# Tuning a nanobody against CheA histidine kinase

The nanobody in these problems covers a largely helical surface of the histidine kinase CheA. Leucine, isoleucine and methionine side chains lie there among acidic and other polar groups, with loops completing the site.

Target sequence: MGLKVDVRKLDLFNQMAKEGSGTVAENLGQLTGLDATVRTSQINFLDIEDVKTHIGDDKGVGIYVELNEPPYGYVLFLLEPADSKQMASAMMGGMGEPSEGEGFSDMERSAMQEIGNIMTSAFIDGWANVLETTIDMGTPNFVFGPADGIIDEMGGWPDSDLVFVVDSRITVDDGDLGMTVYTFPELEDLVALIQDIDLDTDVAKDTEASDILD

Starting nanobody: EVQLVESGGGVVQPGGSLRLSCAASGFTDGVISEYWYRQAAGIERELIASIWEDGATAYADSVKGRFTISRDNSENTMYLQMNSLRAEDTGLYYCVKIGRSRSGGGSSRHRLHWGQGTLVTVSS

The two are predicted to dock like this:
Amino acid sequence: MGLKVDVRKLDLFNQMAKEGSGTVAENLGQLTGLDATVRTSQINFLDIEDVKTHIGDDKGVGIYVELNEPPYGYVLFLLEPADSKQMASAMMGGMGEPSEGEGFSDMERSAMQEIGNIMTSAFIDGWANVLETTIDMGTPNFVFGPADGIIDEMGGWPDSDLVFVVDSRITVDDGDLGMTVYTFPELEDLVALIQDIDLDTDVAKDTEASDILD
Amino acid sequence: EVQLVESGGGVVQPGGSLRLSCAASGFTDGVISEYWYRQAAGIERELIASIWEDGATAYADSVKGRFTISRDNSENTMYLQMNSLRAEDTGLYYCVKIGRSRSGGGSSRHRLHWGQGTLVTVSS
Repeated sequence: MGLKVDVRKLDLFNQMAKEGSGTVAENLGQLTGLDATVRTSQINFLDIEDVKTHIGDDKGVGIYVELNEPPYGYVLFLLEPADSKQMASAMMGGMGEPSEGEGFSDMERSAMQEIGNIMTSAFIDGWANVLETTIDMGTPNFVFGPADGIIDEMGGWPDSDLVFVVDSRITVDDGDLGMTVYTFPELEDLVALIQDIDLDTDVAKDTEASDILD
Repeated sequence: EVQLVESGGGVVQPGGSLRLSCAASGFTDGVISEYWYRQAAGIERELIASIWEDGATAYADSVKGRFTISRDNSENTMYLQMNSLRAEDTGLYYCVKIGRSRSGGGSSRHRLHWGQGTLVTVSS
């Protein structure tokens, strides 16, 4: 079965990326007290092997969640380990220095899982608002390891080879730390959801916001 | 509809104690994470205490050792015990909760919810 996407609905994908990442920055700022901003995002339709090649195999921290309702699939936040430890420290109230070495302490893991609750909730709320639907999700997972291996650990990839990729950089406190957001919806389910969206409303007014892709 | 109602605020002398409560209703599948924020006259809200999904707690340095966050899951109520209060603790205290599921009406459904706040004034 072929994927059919109206050109006007490409702007809807851009709005999803903007709203999801923007909501993460807003809620993360509110809950951690850190000034968070969304930098440029890029939207691509890539196969999973190209995603793994792009991500590479350097050690990273993945926070990912599976969607339990359409469009299904996964959302992944990818961070450098040092940035993850700094975010965990901020969440713990700034107490003590990040643990030494590559590993994460139990408290750091707990903090990152709670940060995962904040970020995934915000991202999905942004998507749900654009899609004018509800999207339930599972509990976020924390993974530390080679970045392309995190993709493999998520597993259960869709039958479709195409993934919706948002390369959003969320930065905090003068750009000292950040993360990249990747999303992997089931494309046929996503297309079905967007077929019901009325394109003559606020979506049309936000078409100019596609400049986020520059 | 989700409602978070803070109570227990008031006027207290330095060195005194107060206990804040935040009662919740309208969450579809319950509450998993709970936070207290305060905002003094000025601008910026400060995260002061939290209980996370796994039960871990965290406190801002400014309140550690003086404040204790707790919750009673059977009553969907969160508490903040505030001891050894200081003038700088004066402010509006907000309850924040994350639900297991999105809650609320229509297109405004979301997991993270804020209360309206309860005022604490520490003065002699």

All structures and binding outcomes here are computed predictions, not measurements. Numbering is sequential along each chain and follows no antibody scheme. Every substitution is in the binder, and each mutant is built on and compared with the best design so far.

## R102S

Problem. R102, in CDR3, grazes target D125 and T134. How is predicted binding affected by R102S?

Solution. Very negatively. The mutant has no reliable pose on the target, and the arginine's faint contacts do not explain so large a loss.

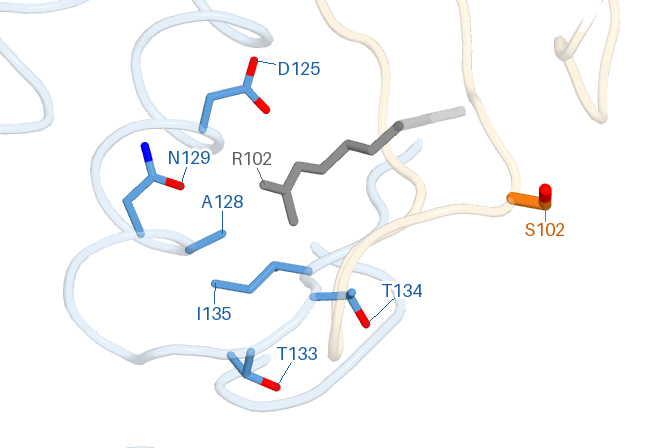
R102S overlaid on the earlier pose, with the old side chain gray, the new one orange, and target residues including D125 and T134 blue. In every panel, a dashed line is a polar contact in that particular model; the description keeps to bonds found in a majority of the models.

## H110Y

Problem. H110, in CDR3, only brushes target D125. What would you expect from H110Y?

Solution. Expect much weaker binding, with no convincing placement of the nanobody. The larger ring may not fit, though the old contact offers little evidence.

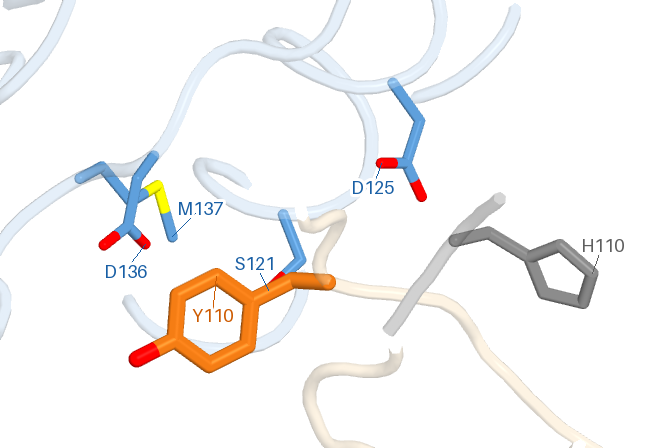
H110Y overlaid on the earlier pose near target S121, D125, D136 and M137.

## W52F, R111Q and L112P

Problem. W52, in CDR2, lies against target M91, M107, S110, A111 and E114. In CDR3, R111 rests on target S121 and L112 on target L31. Would ordering W52F, R111Q and L112P together give you a better binder?

Solution. No, a far worse one is predicted, with no dependable pose. A smaller aromatic ring could cover less surface, and proline could distort CDR3, but the effects cannot be separated.

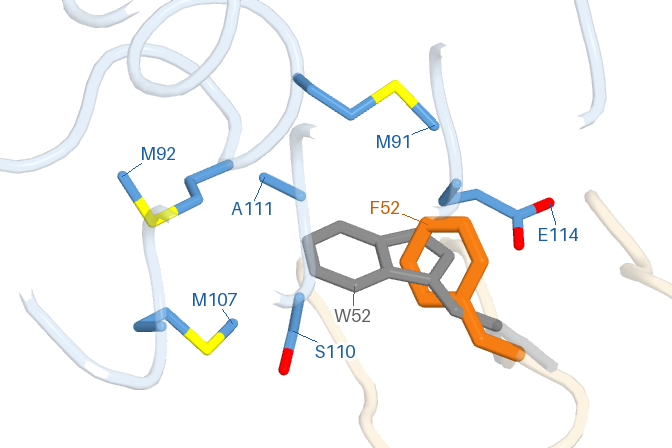
W52F overlaid on the earlier pose near target M91, M107, S110, A111 and E114.

## Y35F, R102P and R111G

Problem. Y35, in CDR1, contacts target M91 and E114 and hydrogen-bonds to the latter. Binder R102 skims target D125 and T134, while binder R111 meets target S121. What do you predict for complex formation with Y35F, R102P and R111G?

Solution. It is predicted to be strongly disfavoured, and no credible pose emerges. Phenylalanine lacks the hydroxyl that bonds to the glutamate, although proline and glycine could also unsettle CDR3.

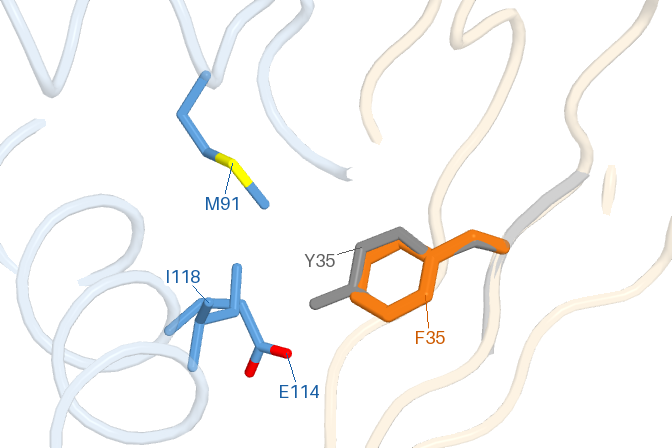
Y35F overlaid on the earlier pose near target M91, E114 and I118.

## V96T

Problem. V96, at the base of CDR3, makes marginal contact with target L31. What is the binding verdict on V96T?

Solution. Unfavourable: weaker binding is predicted. Threonine keeps no consistent target contact, the nanobody shifts, and its W52 leaves target M107. Since the two side chains are similar in shape, added polarity is the likely cause.

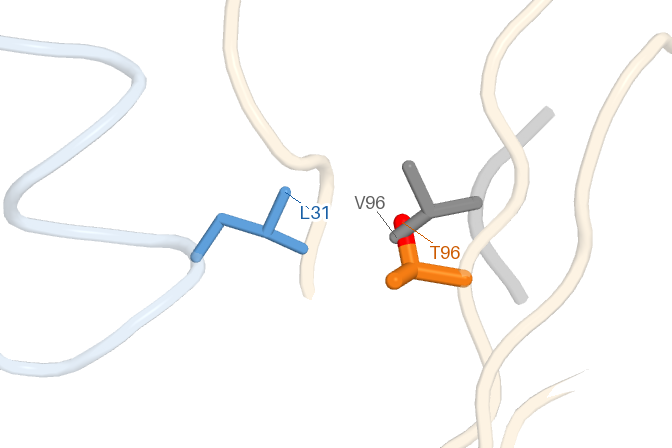
V96T beside target L31.

## Y35R, W52L and D54A

Problem. Binder Y35 and W52 both touch target M91 and E114, with the tryptophan also covering target M107, S110 and A111. Binder D54 hydrogen-bonds to target S110. How is binding affected by Y35R, W52L and D54A?

Solution. Very negatively in the prediction, which finds no trustworthy pose. Losing two aromatic rings and a carboxylate probably strips away too much interface, though no single substitution can be blamed. The starting nanobody remains the best design so far.

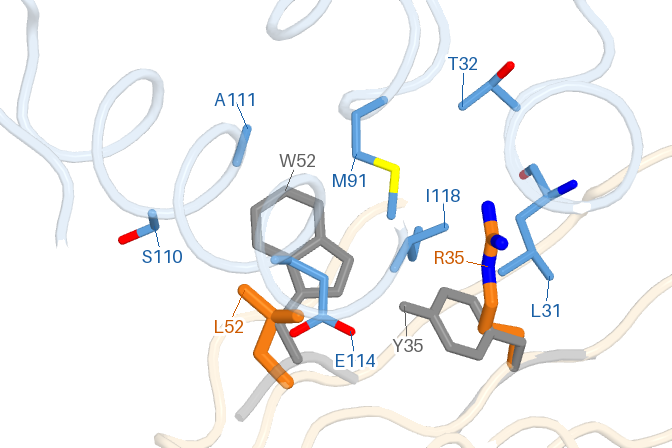
W52L and Y35R overlaid on the earlier pose near target L31, M91, S110 and E114.

## E53L

Problem. E53, in CDR2, hydrogen-bonds to target N117. What would you expect if E53L were tested against the target?

Solution. Expect stronger binding, probably. Leucine rests against target Q113, its backbone hydrogen-bonds to target E114, and binder S33 now bonds to target N117. Removing a negative charge near the target's glutamate may help, as may the nonpolar packing. E53L is carried forward.

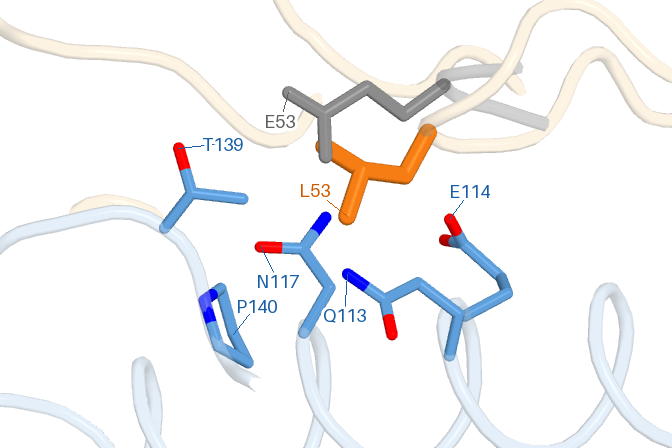
E53L with target Q113, E114, N117 and P140.

## I98N

Problem. I98, in CDR3, sits against target I118. Would ordering I98N give you a better binder?

Solution. No, the mutant is predicted to be much worse. Asparagine scarcely reaches target I118 and the pose moves. Despite some new packing elsewhere, binder S33 loses its hydrogen bond to target N117, and binder R111 loses those to target D125 and I135. A polar amide seems a poor partner for the target's isoleucine.

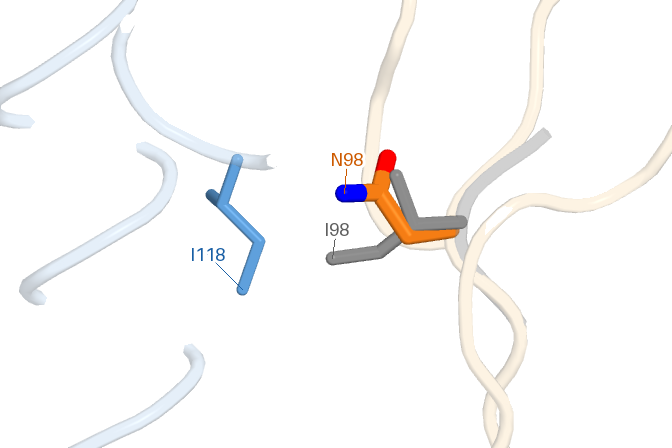
I98N beside target I118, with the old binder overlaid on the new pose.

## H110Y on the E53L background

Problem. In the best design so far, H110 presses against target D125. What do you predict for complex formation with H110Y here?

Solution. It is again predicted to be strongly disfavoured, without a reliable pose. The same result in both backgrounds suggests that tyrosine is too bulky or cannot reproduce histidine's polar interactions.

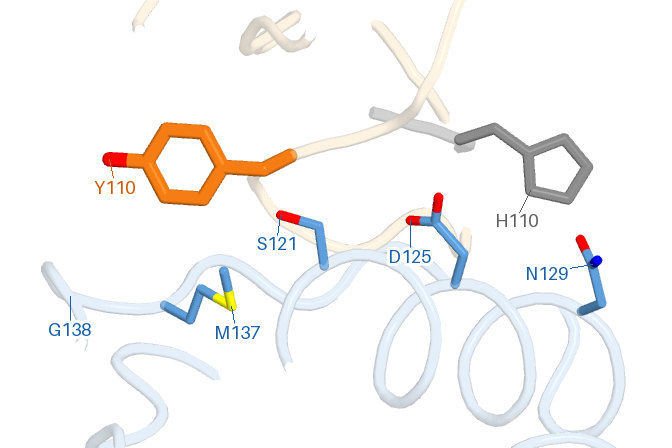
H110Y overlaid on the earlier pose near target S121, D125, N129 and M137.

## E34M, A58I and S108I

Problem. A58, in CDR2, just reaches target M91, while E34 in CDR1 and S108 in CDR3 have no lasting target contact. What is the binding verdict on E34M, A58I and S108I?

Solution. Favourable: stronger binding is predicted. Binder I58 meets target M92 and M107, whereas M34 and I108 still lack stable partners on the target. Binder Y35 and I98 gain contact with target L31, and binder R100 hydrogen-bonds to target S121. A larger nonpolar side chain plausibly suits the methionines, but A58I is never tested alone. All three substitutions are kept.

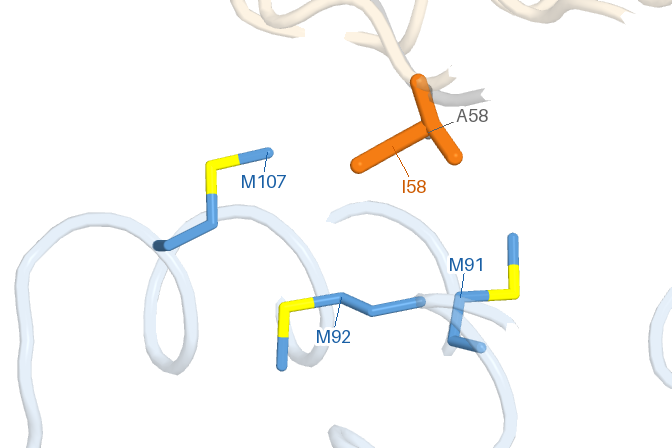
A58I with target M91, M92 and M107.

## R111Q

Problem. Binder R111 now lies against target D125 and forms a salt bridge with it. How is predicted binding affected by R111Q?

Solution. It isn't, really. Glutamine only grazes the aspartate, binder R102 loses a salt bridge to target E69, and binder R109 leaves target N129. These contacts seem to add little, perhaps because water competes for them. The earlier mutant containing R111Q may therefore have suffered mainly from W52F or L112P. R111Q is not kept.

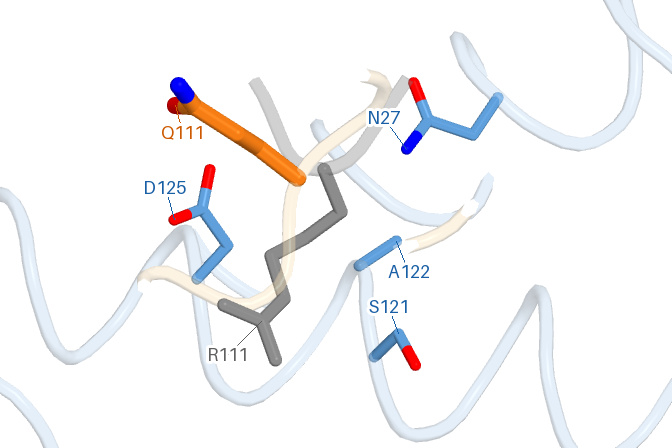
R111Q with target N27, S121 and D125.

## L112W

Problem. Binder L112 nestles against target N27, Q30 and L31. What would you expect from L112W?

Solution. Expect much weaker binding. Tryptophan still touches target L31 and adds a hydrogen bond to target N27. However, binder Y37 loses its bond to the backbone of target Q30, binder I98 leaves target L31, and binder R100 releases target S121. The large ring probably crowds its neighbours out of position.

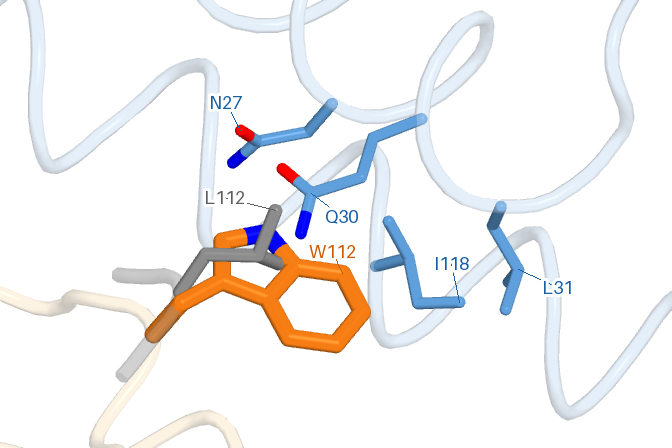
L112W with target N27, Q30, L31 and I118.

## L53K

Problem. Binder L53 touches target Q113, N117 and P140, and its backbone bonds to target E114. Would ordering L53K give you a better binder?

Solution. No, a far worse one is predicted. Lysine keeps the backbone bond but loses the packing, and binder S33, W52 and D54 lose contacts too, despite new hydrogen bonds from CDR3. Leucine outperforms both glutamate and lysine, which suggests that nonpolar packing matters more here than charge complementarity.

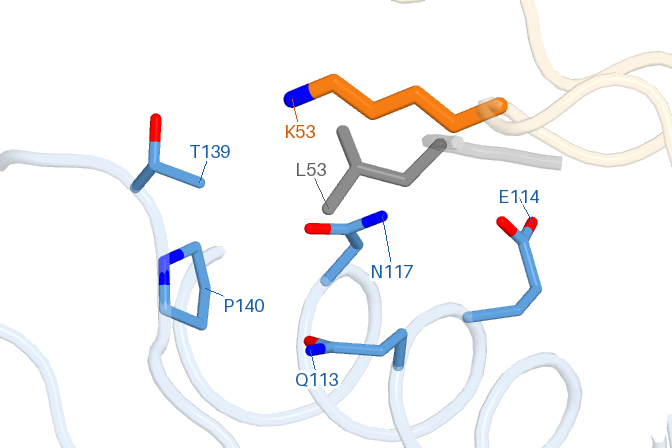
L53K with target Q113, E114, N117 and P140.

## Y35M, I98N and R111S

Problem. Binder Y35 touches target L31 and hydrogen-bonds to target E114. Binder I98 contacts target L31 and I118, and binder R111 pairs with target D125. What do you predict for complex formation with Y35M, I98N and R111S?

Solution. It is predicted to be strongly disfavoured. In a shifted pose, binder M35 retains only target L31, N98 keeps both partners, and S111 brushes target N27. I98N is harmful alone in an earlier background, and losing the tyrosine's hydrogen bond may add to the cost.

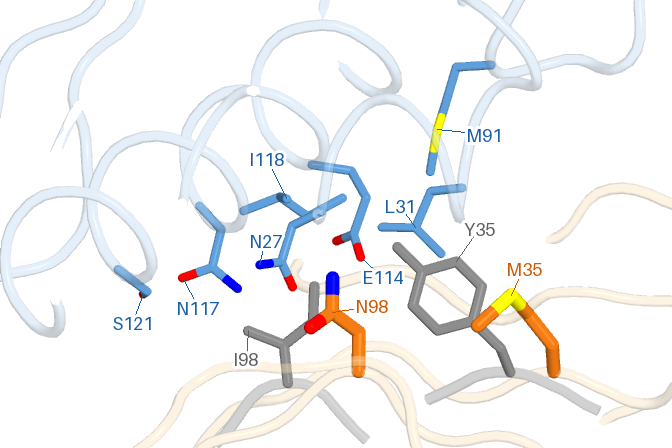
I98N and Y35M with target L31, M91, E114 and I118.

## S33H, G106Y and S107G

Problem. S33, in CDR1, hydrogen-bonds to target E114 and N117. G106 and S107, in CDR3, make no persistent target contact. What is the binding verdict on S33H, G106Y and S107G?

Solution. Unfavourable: much weaker binding is predicted. Histidine keeps both hydrogen bonds, tyrosine meets target E132, and glycine skims target T133. Yet binder W52, R100 and R102 lose contacts. Histidine may crowd a tight site, or tyrosine may restrict the loop.

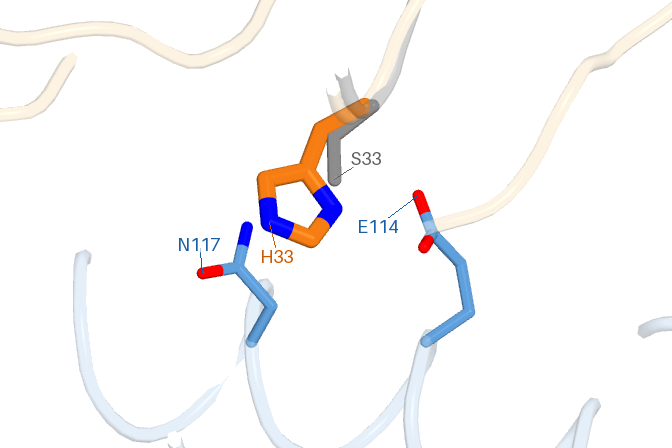
S33H with target E114 and N117.

## S107G

Problem. In the best design so far, S107 has no regular partner on the target. How is predicted binding affected by S107G alone?

Solution. Positively. Glycine only brushes target E69 and T134, but its neighbours rearrange. Binder I108 forms a backbone-to-backbone hydrogen bond with target I135 and rests on target D136, which gains a salt bridge from binder R100. Contacts with target E69, S121 and N129 are given up. Glycine's flexibility probably lets CDR3 settle along the target loop.

S107G is kept, and the preceding mutant's loss now points to S33H, G106Y or both.

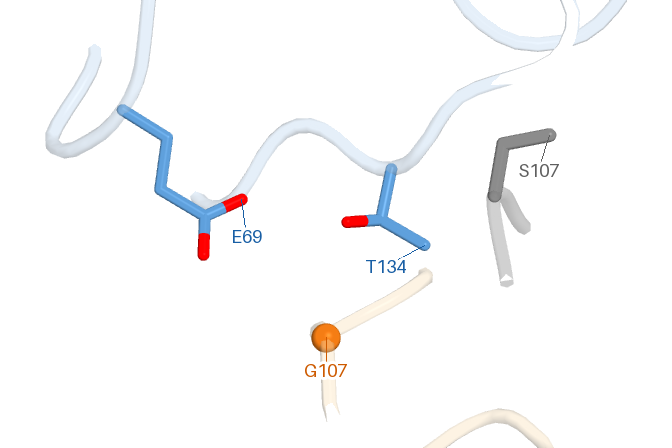
S107G near target E69 and T134, with the old binder overlaid on the new pose.

## I98T

Problem. Binder I98 lies against target L31 and I118. What would you expect from I98T?

Solution. Expect far weaker binding. Threonine trades that packing for a hydrogen bond to target N117. Binder W52 leaves target M107, and binder H110 swaps target D136 for the backbone of target I135. As with asparagine, a polar side chain apparently cannot replace the hydrophobic contact.

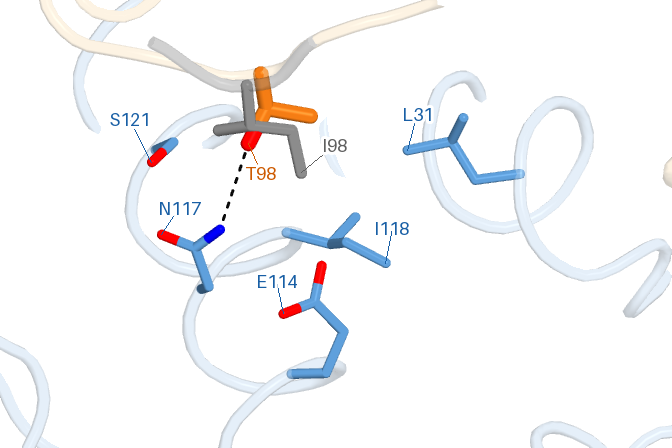
I98T with target L31, N117 and I118.

## What this target wants from a binder

The best design overall carries E34M, E53L, A58I, S107G and S108I. It is predicted to bind far better than the start, and its interface is modelled with confidence.

Final nanobody: EVQLVESGGGVVQPGGSLRLSCAASGFTDGVISMYWYRQAAGIERELIASIWLDGATIYADSVKGRFTISRDNSENTMYLQMNSLRAEDTGLYYCVKIGRSRSGGGGIRHRLHWGQGTLVTVSS

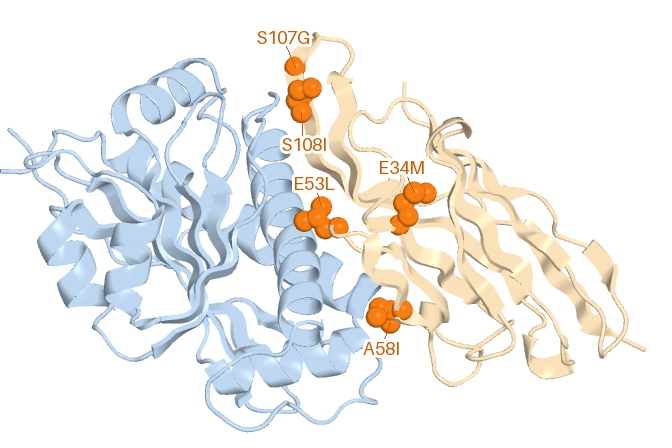
The final complex, with the target pale blue, the binder pale orange, and side chains that differ from the start as orange spheres.

The predictions favour nonpolar cover for the target's helices. Binder W52 and I58 cover the methionine patch around target M107, though neither position is varied alone. Binder Y37, I98 and L112 surround target L31, with medium-sized aliphatic side chains preferred at 98 and 112. At binder position 53, leucine is preferred to either charge.

The favoured polar contacts are hydrogen bonds from binder S33 and Y35 to target E114, from S33 to target N117, and from binder D54 to target S110. In CDR3, the predictions favour glycine at 107 and histidine at 110, with binder R100, I108 and H110 engaging the target loop from I135 to M137. Binder position 111 accepts arginine or glutamine.

The predictions argue against polar replacements at binder positions 96 and 98, larger rings at 110 and 112, and serine in place of R102. They also discourage giving up good packing for a new hydrogen bond, or assuming that a residue with little target contact is free to change.